# Designing an antibody Fv against a bacterial acyl carrier protein

The target was a bacterial acyl carrier protein: METITRKKIEQSCLQTIAVEMGLKSNDLNTEMNLRDDLDIVSLDAMNIIMALEDEFKIEADIETVLEMQKVSDIIDHLEIRINS

The starting Fv, numbered sequentially along each chain, was: VH: QITLKESGPTLVKPTQTLTLTCTFSGFSLSSTLMEVSWIRQPPGKALEWLASIDYDDEKDYNPSLKSRLTVTKDTSKNQVVLTMTNMDPVDTATYYCARIDGYYMDYWGQGTLVTVSS VL: DIQMTQSPSSLSTSVGDRVTITCRASQDILKYLAWYQQKPGKAPKLLIYDASKLQSGVASRFSGSGSGTDFTFTISSLQPEDVATYFCQQSFSDSLTFGQGTKLEIK

Predicted starting complex, target first:
Amino acid sequence: METITRKKIEQSCLQTIAVEMGLKSNDLNTEMNLRDDLDIVSLDAMNIIMALEDEFKIEADIETVLEMQKVSDIIDHLEIRINS
Amino acid sequence: QITLKESGPTLVKPTQTLTLTCTFSGFSLSSTLMEVSWIRQPPGKALEWLASIDYDDEKDYNPSLKSRLTVTKDTSKNQVVLTMTNMDPVDTATYYCARIDGYYMDYWGQGTLVTVSS
Amino acid sequence: DIQMTQSPSSLSTSVGDRVTITCRASQDILKYLAWYQQKPGKAPKLLIYDASKLQSGVASRFSGSGSGTDFTFTISSLQPEDVATYFCQQSFSDSLTFGQGTKLEIK
């Protein structure tokens, strides 16, 4: 059984943020700060993680997700959860 | 406008090493999630993925061919190079390079037919 | 490797008919499947990505559905210009694989 590629997780994460925030995924990158660069507040974060949980058939730790600062932190967390 | 073009020899003898260059424009491999991939297609047969190289210099190879393949890039020249060792007549195929944007090959080169014959 | 099995391997039908091609993955690939069209002598063209999303500039008669292991590609009303070979491709793993192709012809 092969595992999902990190690159697909990255693409899904950037696309989900783009949809939820009304942005273009090509304008996003993994080093952006959720609050400072993207204006992602708690409600936005909840919507984003719920969409990603549905796509990857996982349950995320909401407490950990709400403490994340960068897009790459979300991706790192998802990679661990999806492949565990 | 995004374009890719394959270049290299069209005739190779058995046991020789094939080197193909993909030259592209309209995008950069320094952009997040961008990759270039090599795919071949024997005449009248299915597509076979060979190798990919991404913006972060991560490389992936078809496991059945991995020992024969090397992919490298020169981001400043917008080029990707495929090397395939120990060519055999069964390797006769059209070789394509393609852009991967989020894991799907959205732009392809026209392809180059490589014939392996004595 | 994730094996991608297409069915049928070839199909001959009439203009205006509904065409259905299936693709089965050897494991769950979620929705990470694409469909390509290849006309004789040409490079493949991406039609459908993420199982069901239509690529920009592609006619609306093309559609895709499915998730997990079973995927379907449909042409709602076959046109003469749709004569081609169609391939599915999984992008779930780093080892990309294609289906063997389905050759579509008009009677």
């Amino acid at each position: 059984m092969e595992t999902i590629t990190r690159k697909k997780i990255e693409q899904s994460c950037l696309q989900t943020i783009a949809v939820e925030m009304g942005l273009k995924s090509n304008d996003l990158n993994t080093e952006m700060n959720l609050r400072d660069d993207l204006d992602i507040v708690s409600l936005d974060a909840m919507n984003i993680i719920m969409a990603l949980e549905d796509e990857f058939k996982i349950e995320a730790d909401i407490e950990t997700v709400l403490e994340m600062q960068k897009v790459s932190d979300i991706i790192d967390h998802l990679e661990i959860r999806i492949n565990s | 406008q995004i374009t890719l073009k394959e270049s290299g020899p069209t005739l190779v003898k058995p046991t020789q090493t094939l080197t193909l260059t993909c030259t592209f424009s309209g995008f950069s491999l320094s952009s997040t999630l961008m990759e270039v991939s090599w795919i071949r297609q024997p005449p009248g047969k299915a597509l076979e993925w060979l190798a990919s190289i991404d913006y972060d210099d991560e490389k992936d190879y078809n496991p059945s061919l991995k020992s024969r393949l090397t992919v490298t890039k020169d981001t400043s020249k917008n080029q990707v190079v495929l090397t395939m060792t120990n060519m055999d007549p069964v390797d006769t195929a059209t070789y394509y390079c393609a852009r991967i944007d989020g894991y799907y090959m959205d732009y392809w080169g026209q392809g180059t037919l490589v014939t392996v014959s004595s | 490797d994730i094996q991608m099995t297409q069915s049928p391997s070839s199909l001959s039908t009439s203009v205006g008919d509904r065409v259905t091609i299936t693709c089965r993955a050897s494991q769950d690939i979620l929705k990470y499947l694409a469909w390509y069209q290849q006309k004789p002598g040409k490079a493949p063209k991406l039609l459908i990505y993420d199982a069901s999303k239509l690529q920009s500039g592609v006619a609306s008669r093309f559609s895709g559905s499915g998730s997990g292991t079973d995927f379907t590609f449909t042409i709602s009303s076959l046109q003469p210009e749709d004569v081609a070979t169609y391939f599915c491709q999984q992008s779930f793993s780093d080892s990309l694989t294609f289906g063997q192709g389905t050759k579509l012809e008009i009677k």

Every structure and outcome here came from computational prediction, not measurement.

## The contacts around target K7 and I4

The first design swapped D to Q at VH position 54 and F to N at VL position 92. Predicted binding dropped sharply. VH D54 had formed a salt bridge with target K7, while VL F92 had rested against target T3 and I4, its backbone hydrogen-bonded to target T5. No reliable complex emerged, so lost charge and lost hydrophobic surface were only plausible causes.

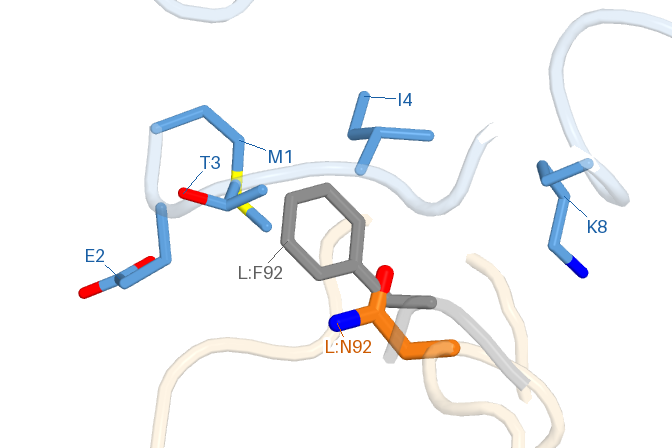
F to N at VL position 92, with the old side chain gray, the new one orange, and target M1, E2, T3, I4 and K8 blue. Dashes in these pictures mark polar contacts in a single prediction; the text goes by what most predictions agree on, which may be fewer bonds.

With L to H at VH position 33 and K to N at VL position 31, the baseline, still the starting Fv, remained the better predicted binder. VH L33 had touched target E10, Q11 and L14, and VL K31 had paired with target E55. Neutral asparagine could not replace that salt bridge, although the new geometry was too uncertain to assign blame.

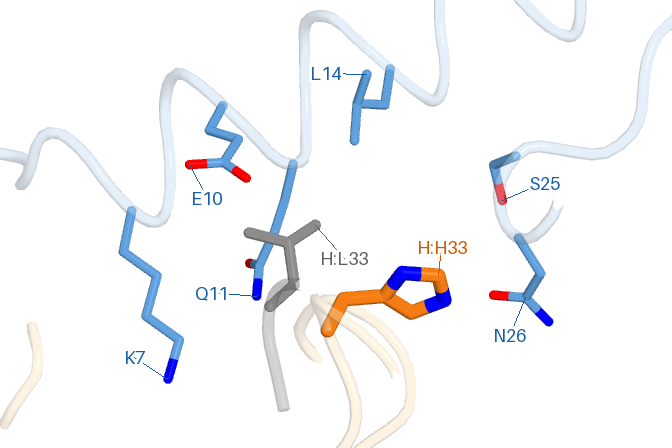
L to H at VH position 33, with target E10, Q11 and L14.

The next design combined E to D at VH position 35, D to E at VH position 60 and F to W at VL position 92. It was predicted to underperform the baseline. Both original acids had formed salt bridges with target K7. Their reach may have mattered, or tryptophan may have crowded target T3 and I4, but the binder could not be placed reliably.

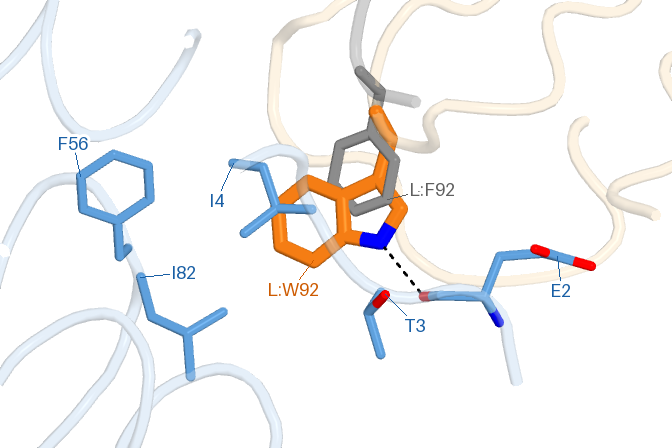
F to W at VL position 92, with target T3, I4 and F56.

The likely effect of L to G at VH position 33 plus D to Y at VH position 60 was stronger predicted binding. Glycine gave up leucine's packing, while neighbouring VH T32 gained a hydrogen bond to the backbone of target L28. VH Y60 traded a salt bridge for packing against target K7, and VH E35 stopped packing there but kept its charge pairing.

Glycine may have let the loop settle, and an aromatic ring can suit lysine's long hydrocarbon stem. Both swaps entered the baseline, with neither credited alone.

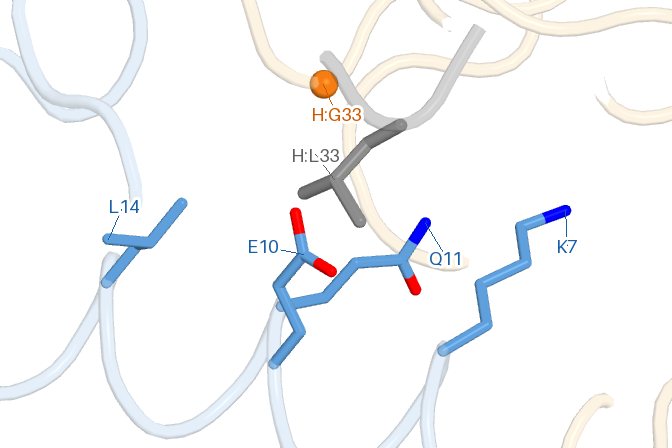
L to G at VH position 33, with target K7, E10, Q11 and L14.

With Y to K at VH position 55, Q to N at VL position 27 and F to L at VL position 92, the complex was predicted to be much looser than the new baseline's. VH Y55 had only grazed target E10, whereas VL Q27 had hydrogen-bonded to the backbone of target E2. The structure was uncertain, but a shorter amide might have missed that bond, and leucine might have covered target T3 and I4 less well.

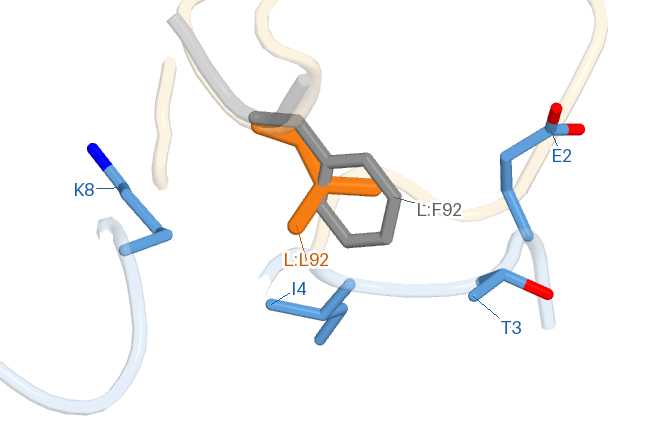
F to L at VL position 92, with target E2, T3 and I4.

For M to Q at VH position 34 with F to N at VL position 92, predicted binding strength seemed far below the baseline's. VH M34 had made only glancing contact with target N26, and no dependable arrangement emerged. Every design replacing VL F92 had fared worse, suggesting that phenylalanine suited target T3 and I4, though other swaps always came along.

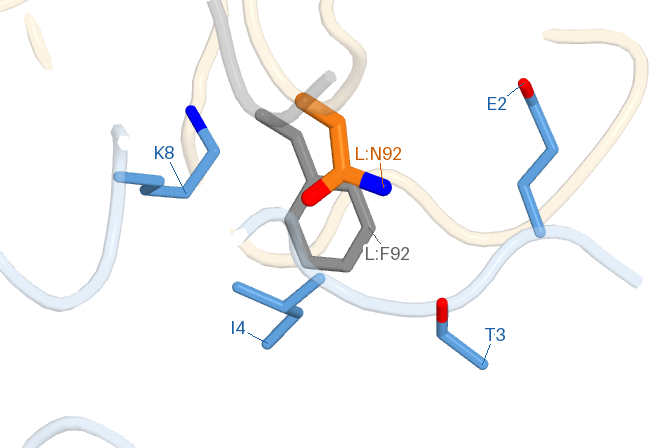
F to N at VL position 92, with target T3, I4 and K8.

## The VH loops near target E10, Q11 and N26

Given E to D at VH position 35, G to K at VH position 102 and L to G at VL position 30, predicted binding fell steeply. VH E35 had paired with target K7, the VH G102 backbone had bonded to target Q11, and VL L30 had covered target F56 and K57. Shorter reach, added positive charge or lost packing could each have hurt; there was no trustworthy structure to decide.

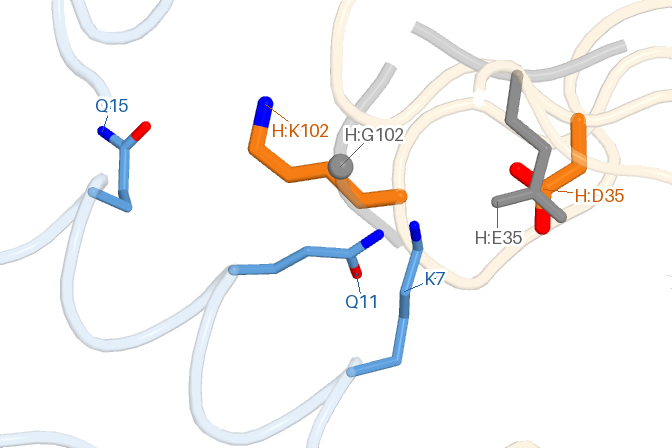
G to K at VH position 102 and E to D at VH position 35, with target K7, Q11 and Q15.

With Y to W at VH position 55, D to K at VH position 56 and D to N at VL position 94, the baseline was predicted to be outperformed. VH D56 had sat near the similarly charged target E10, and lysine formed a salt bridge there instead. VH W55 only brushed target E10 and Q11, while VL N94 lost aspartate's hydrogen bond to target T5.

Turning repulsion into attraction was the simplest explanation, although it was never tested alone. All three swaps were carried forward.

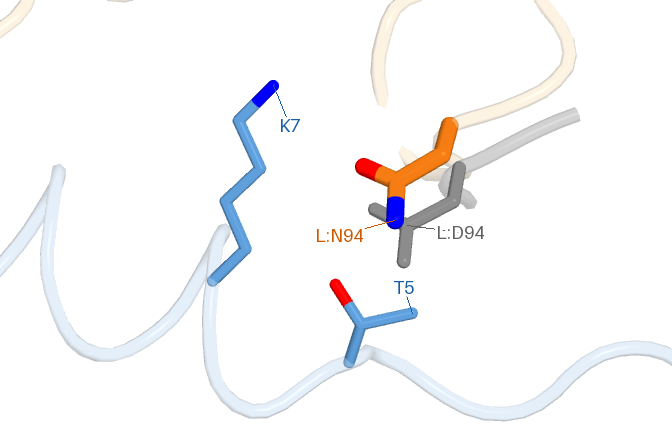
D to N at VL position 94, with target T5 and K7.

Next came T to S at VH position 32 and G to Q at VH position 102; this design underperformed the baseline in the prediction. VH T32 had packed and hydrogen-bonded against target N26 and L28, but serine, lacking its methyl group, held no steady contact. VH Q102 gained hydrogen bonds to target Q11, S25 and N26. These may have added little, since polar groups must shed water to pair.

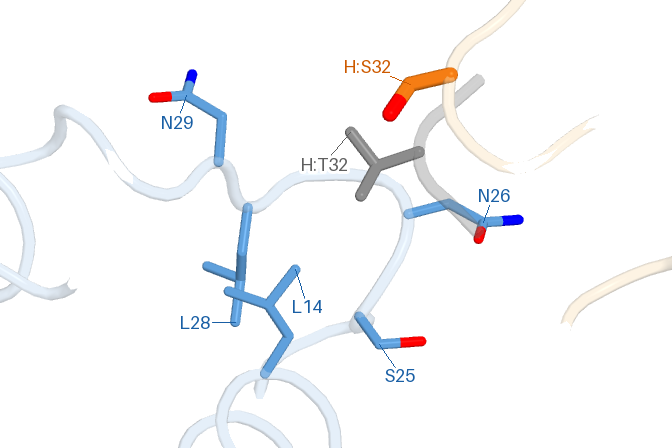
T to S at VH position 32, with target S25, N26 and L28.

## The VL surface near target K8 and F56

The expected effect of Y to L at VH position 103 and Y to F at VL position 32 was stronger modelled binding. VH L103 preserved the packing against target K8 and Q11. VL F32 gave up tyrosine's hydrogen bond to target E55 and its contact with target K8, lying against target I4, S12 and F56. Meanwhile, VL S91 gained a hydrogen bond to target K8.

A ring without a hydroxyl may have fitted the hydrophobic target I4 and F56 better, though the leucine could also have contributed. Both swaps joined the baseline.

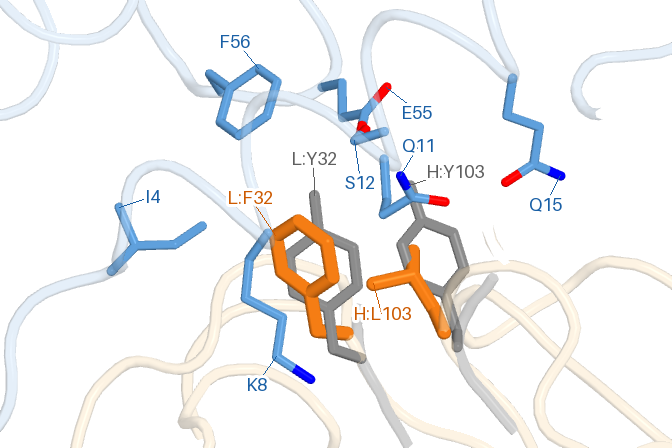
Y to F at VL position 32 and Y to L at VH position 103, with target I4, K8, Q11, S12, E55 and F56.

The complex bearing L to V at VL position 30 and Y to I at VL position 49 was predicted to be looser than the baseline's. The shorter valine still reached target F56 but lost target K57. Neither residue at framework position VL 49 contacted the target steadily. VH T32 also lost its bond to target L28, a change the local contacts did not explain.

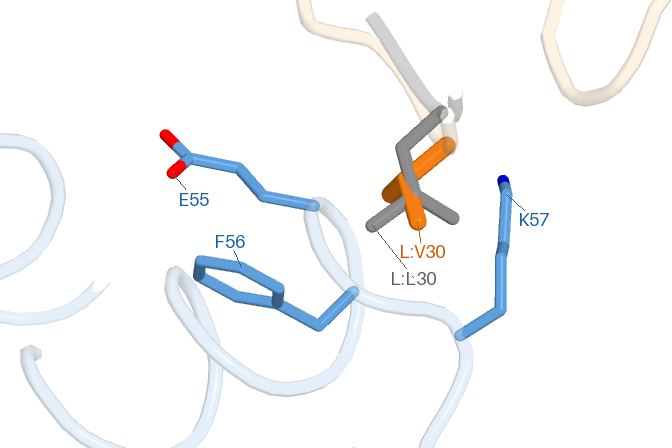
L to V at VL position 30, with target E55, F56 and K57.

For Y to S at VH position 60 with F to Y at VL position 32, computed binding seemed much weaker than the baseline's. Serine lost the packing and hydrogen bond that VH Y60 had made with target K7. VL Y32 recovered its bond to target E55 but left target S12, and VL S91 lost a bond to target K8. Either site could have accounted for the drop.

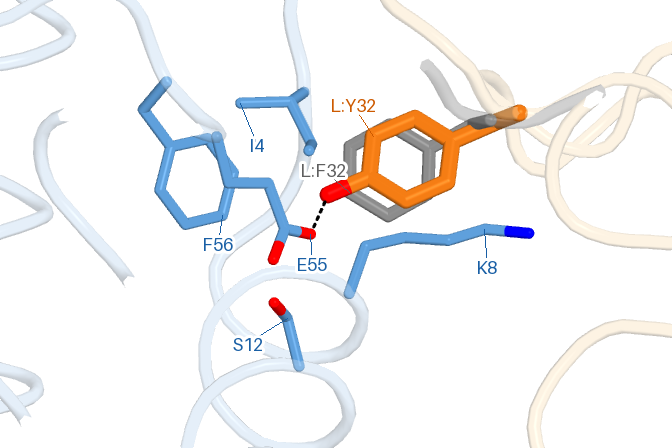
F to Y at VL position 32, with target I4, K8, S12, E55 and F56.

## The target surface around Q11 and S25

Given E to W at VH position 35 and G to Y at VH position 102, predicted binding dropped far below the baseline. VH W35 packed against target K7 and Q11 but sacrificed a salt bridge. VH E58 picked one up with target K7, while VH W55 and Y60 lost packing. Where glycine had skimmed target Q11, VH Y102 spread across target Q11, L14, Q15, S25 and N26. The added bulk probably disturbed more useful contacts than it supplied.

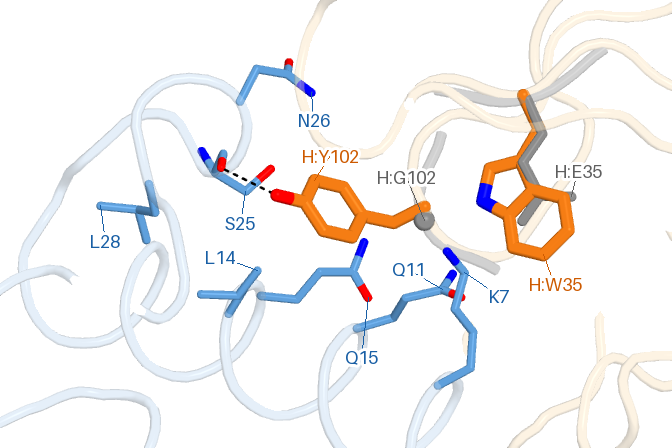
G to Y at VH position 102 and E to W at VH position 35, with target K7, Q11, L14, S25 and N26.

With D to K at VH position 101 and D to Y at VL position 28, the baseline remained by far the better predicted binder. VH D101 had hydrogen-bonded to target N26, and VL D28 had formed a salt bridge with target K57. Lysine could not accept that hydrogen bond, nor tyrosine supply that charge, but without a reliable structure this explanation stayed an inference.

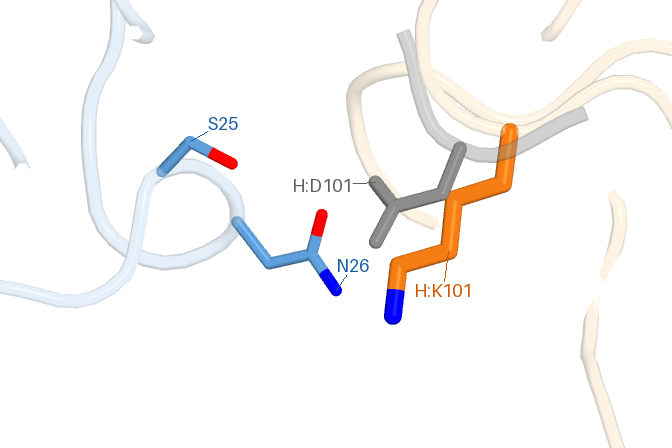
D to K at VH position 101, with target S25 and N26.

With G to Q at VH position 33 and S to E at VL position 91, the complex was predicted to be far looser than the baseline's. VH Q33 packed against target Q11 and L14 and bonded to target S25, while VL E91 turned a hydrogen bond with target K8 into a salt bridge. VH E35 and G102 also gained bonds to target Q11.

However, VH W55 lost its packing with target Q11, as did VL F32 with target S12. Crowding was possible, but the contacts alone did not explain so large a drop.

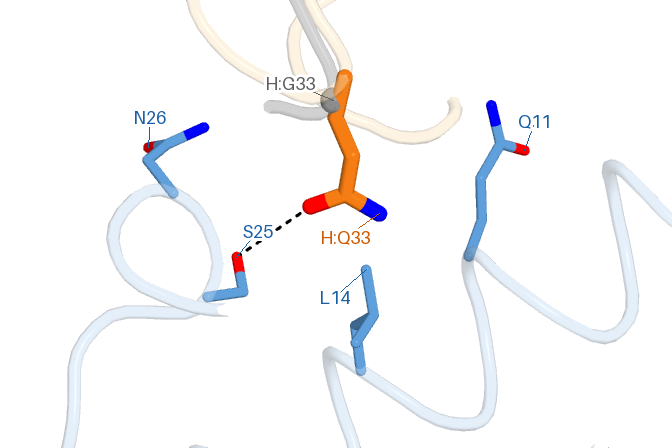
G to Q at VH position 33, with target Q11, L14, S25 and N26.

## The whole interface

The best design carried G33, W55, K56, Y60 and L103 in VH, plus F32 and N94 in VL, and was predicted to bind far better than the start: VH: QITLKESGPTLVKPTQTLTLTCTFSGFSLSSTGMEVSWIRQPPGKALEWLASIDWKDEKYYNPSLKSRLTVTKDTSKNQVVLTMTNMDPVDTATYYCARIDGLYMDYWGQGTLVTVSS VL: DIQMTQSPSSLSTSVGDRVTITCRASQDILKFLAWYQQKPGKAPKLLIYDASKLQSGVASRFSGSGSGTDFTFTISSLQPEDVATYFCQQSFSNSLTFGQGTKLEIK

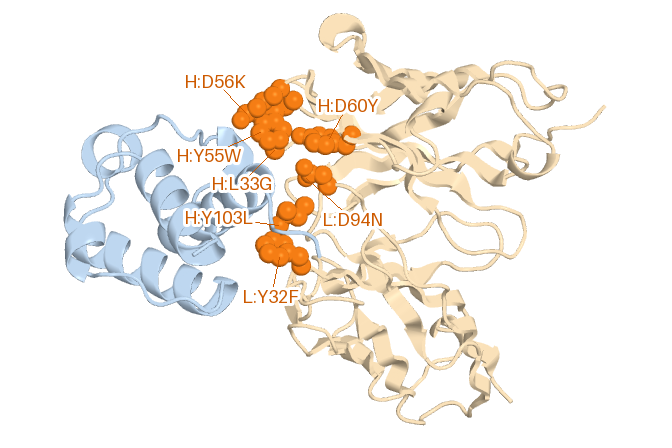
The final complex, with the target pale blue, the binder pale orange and side chains differing from the start as orange spheres.

The predictions favored surrounding target K7 with acids at VH 35 and 54 and tyrosine at VH 60, and matching target E10 with VH K56 and target K57 with VL D28. They favored hydrophobic VL L30, F32 and F92 around target I4 and F56, with VH L103 and a small polar VL S91 at target K8. VH T32 and D101 supplied hydrogen bonds around target N26, as VL Q27 and S93 did at target E2.

Because swaps always came in groups, these preferences remained inferences. The predictions leaned toward keeping glycine at VH 33 and 102, and away from removing paired acids, shortening packing side chains, replacing VL F92 or adding bulk merely to gain contacts.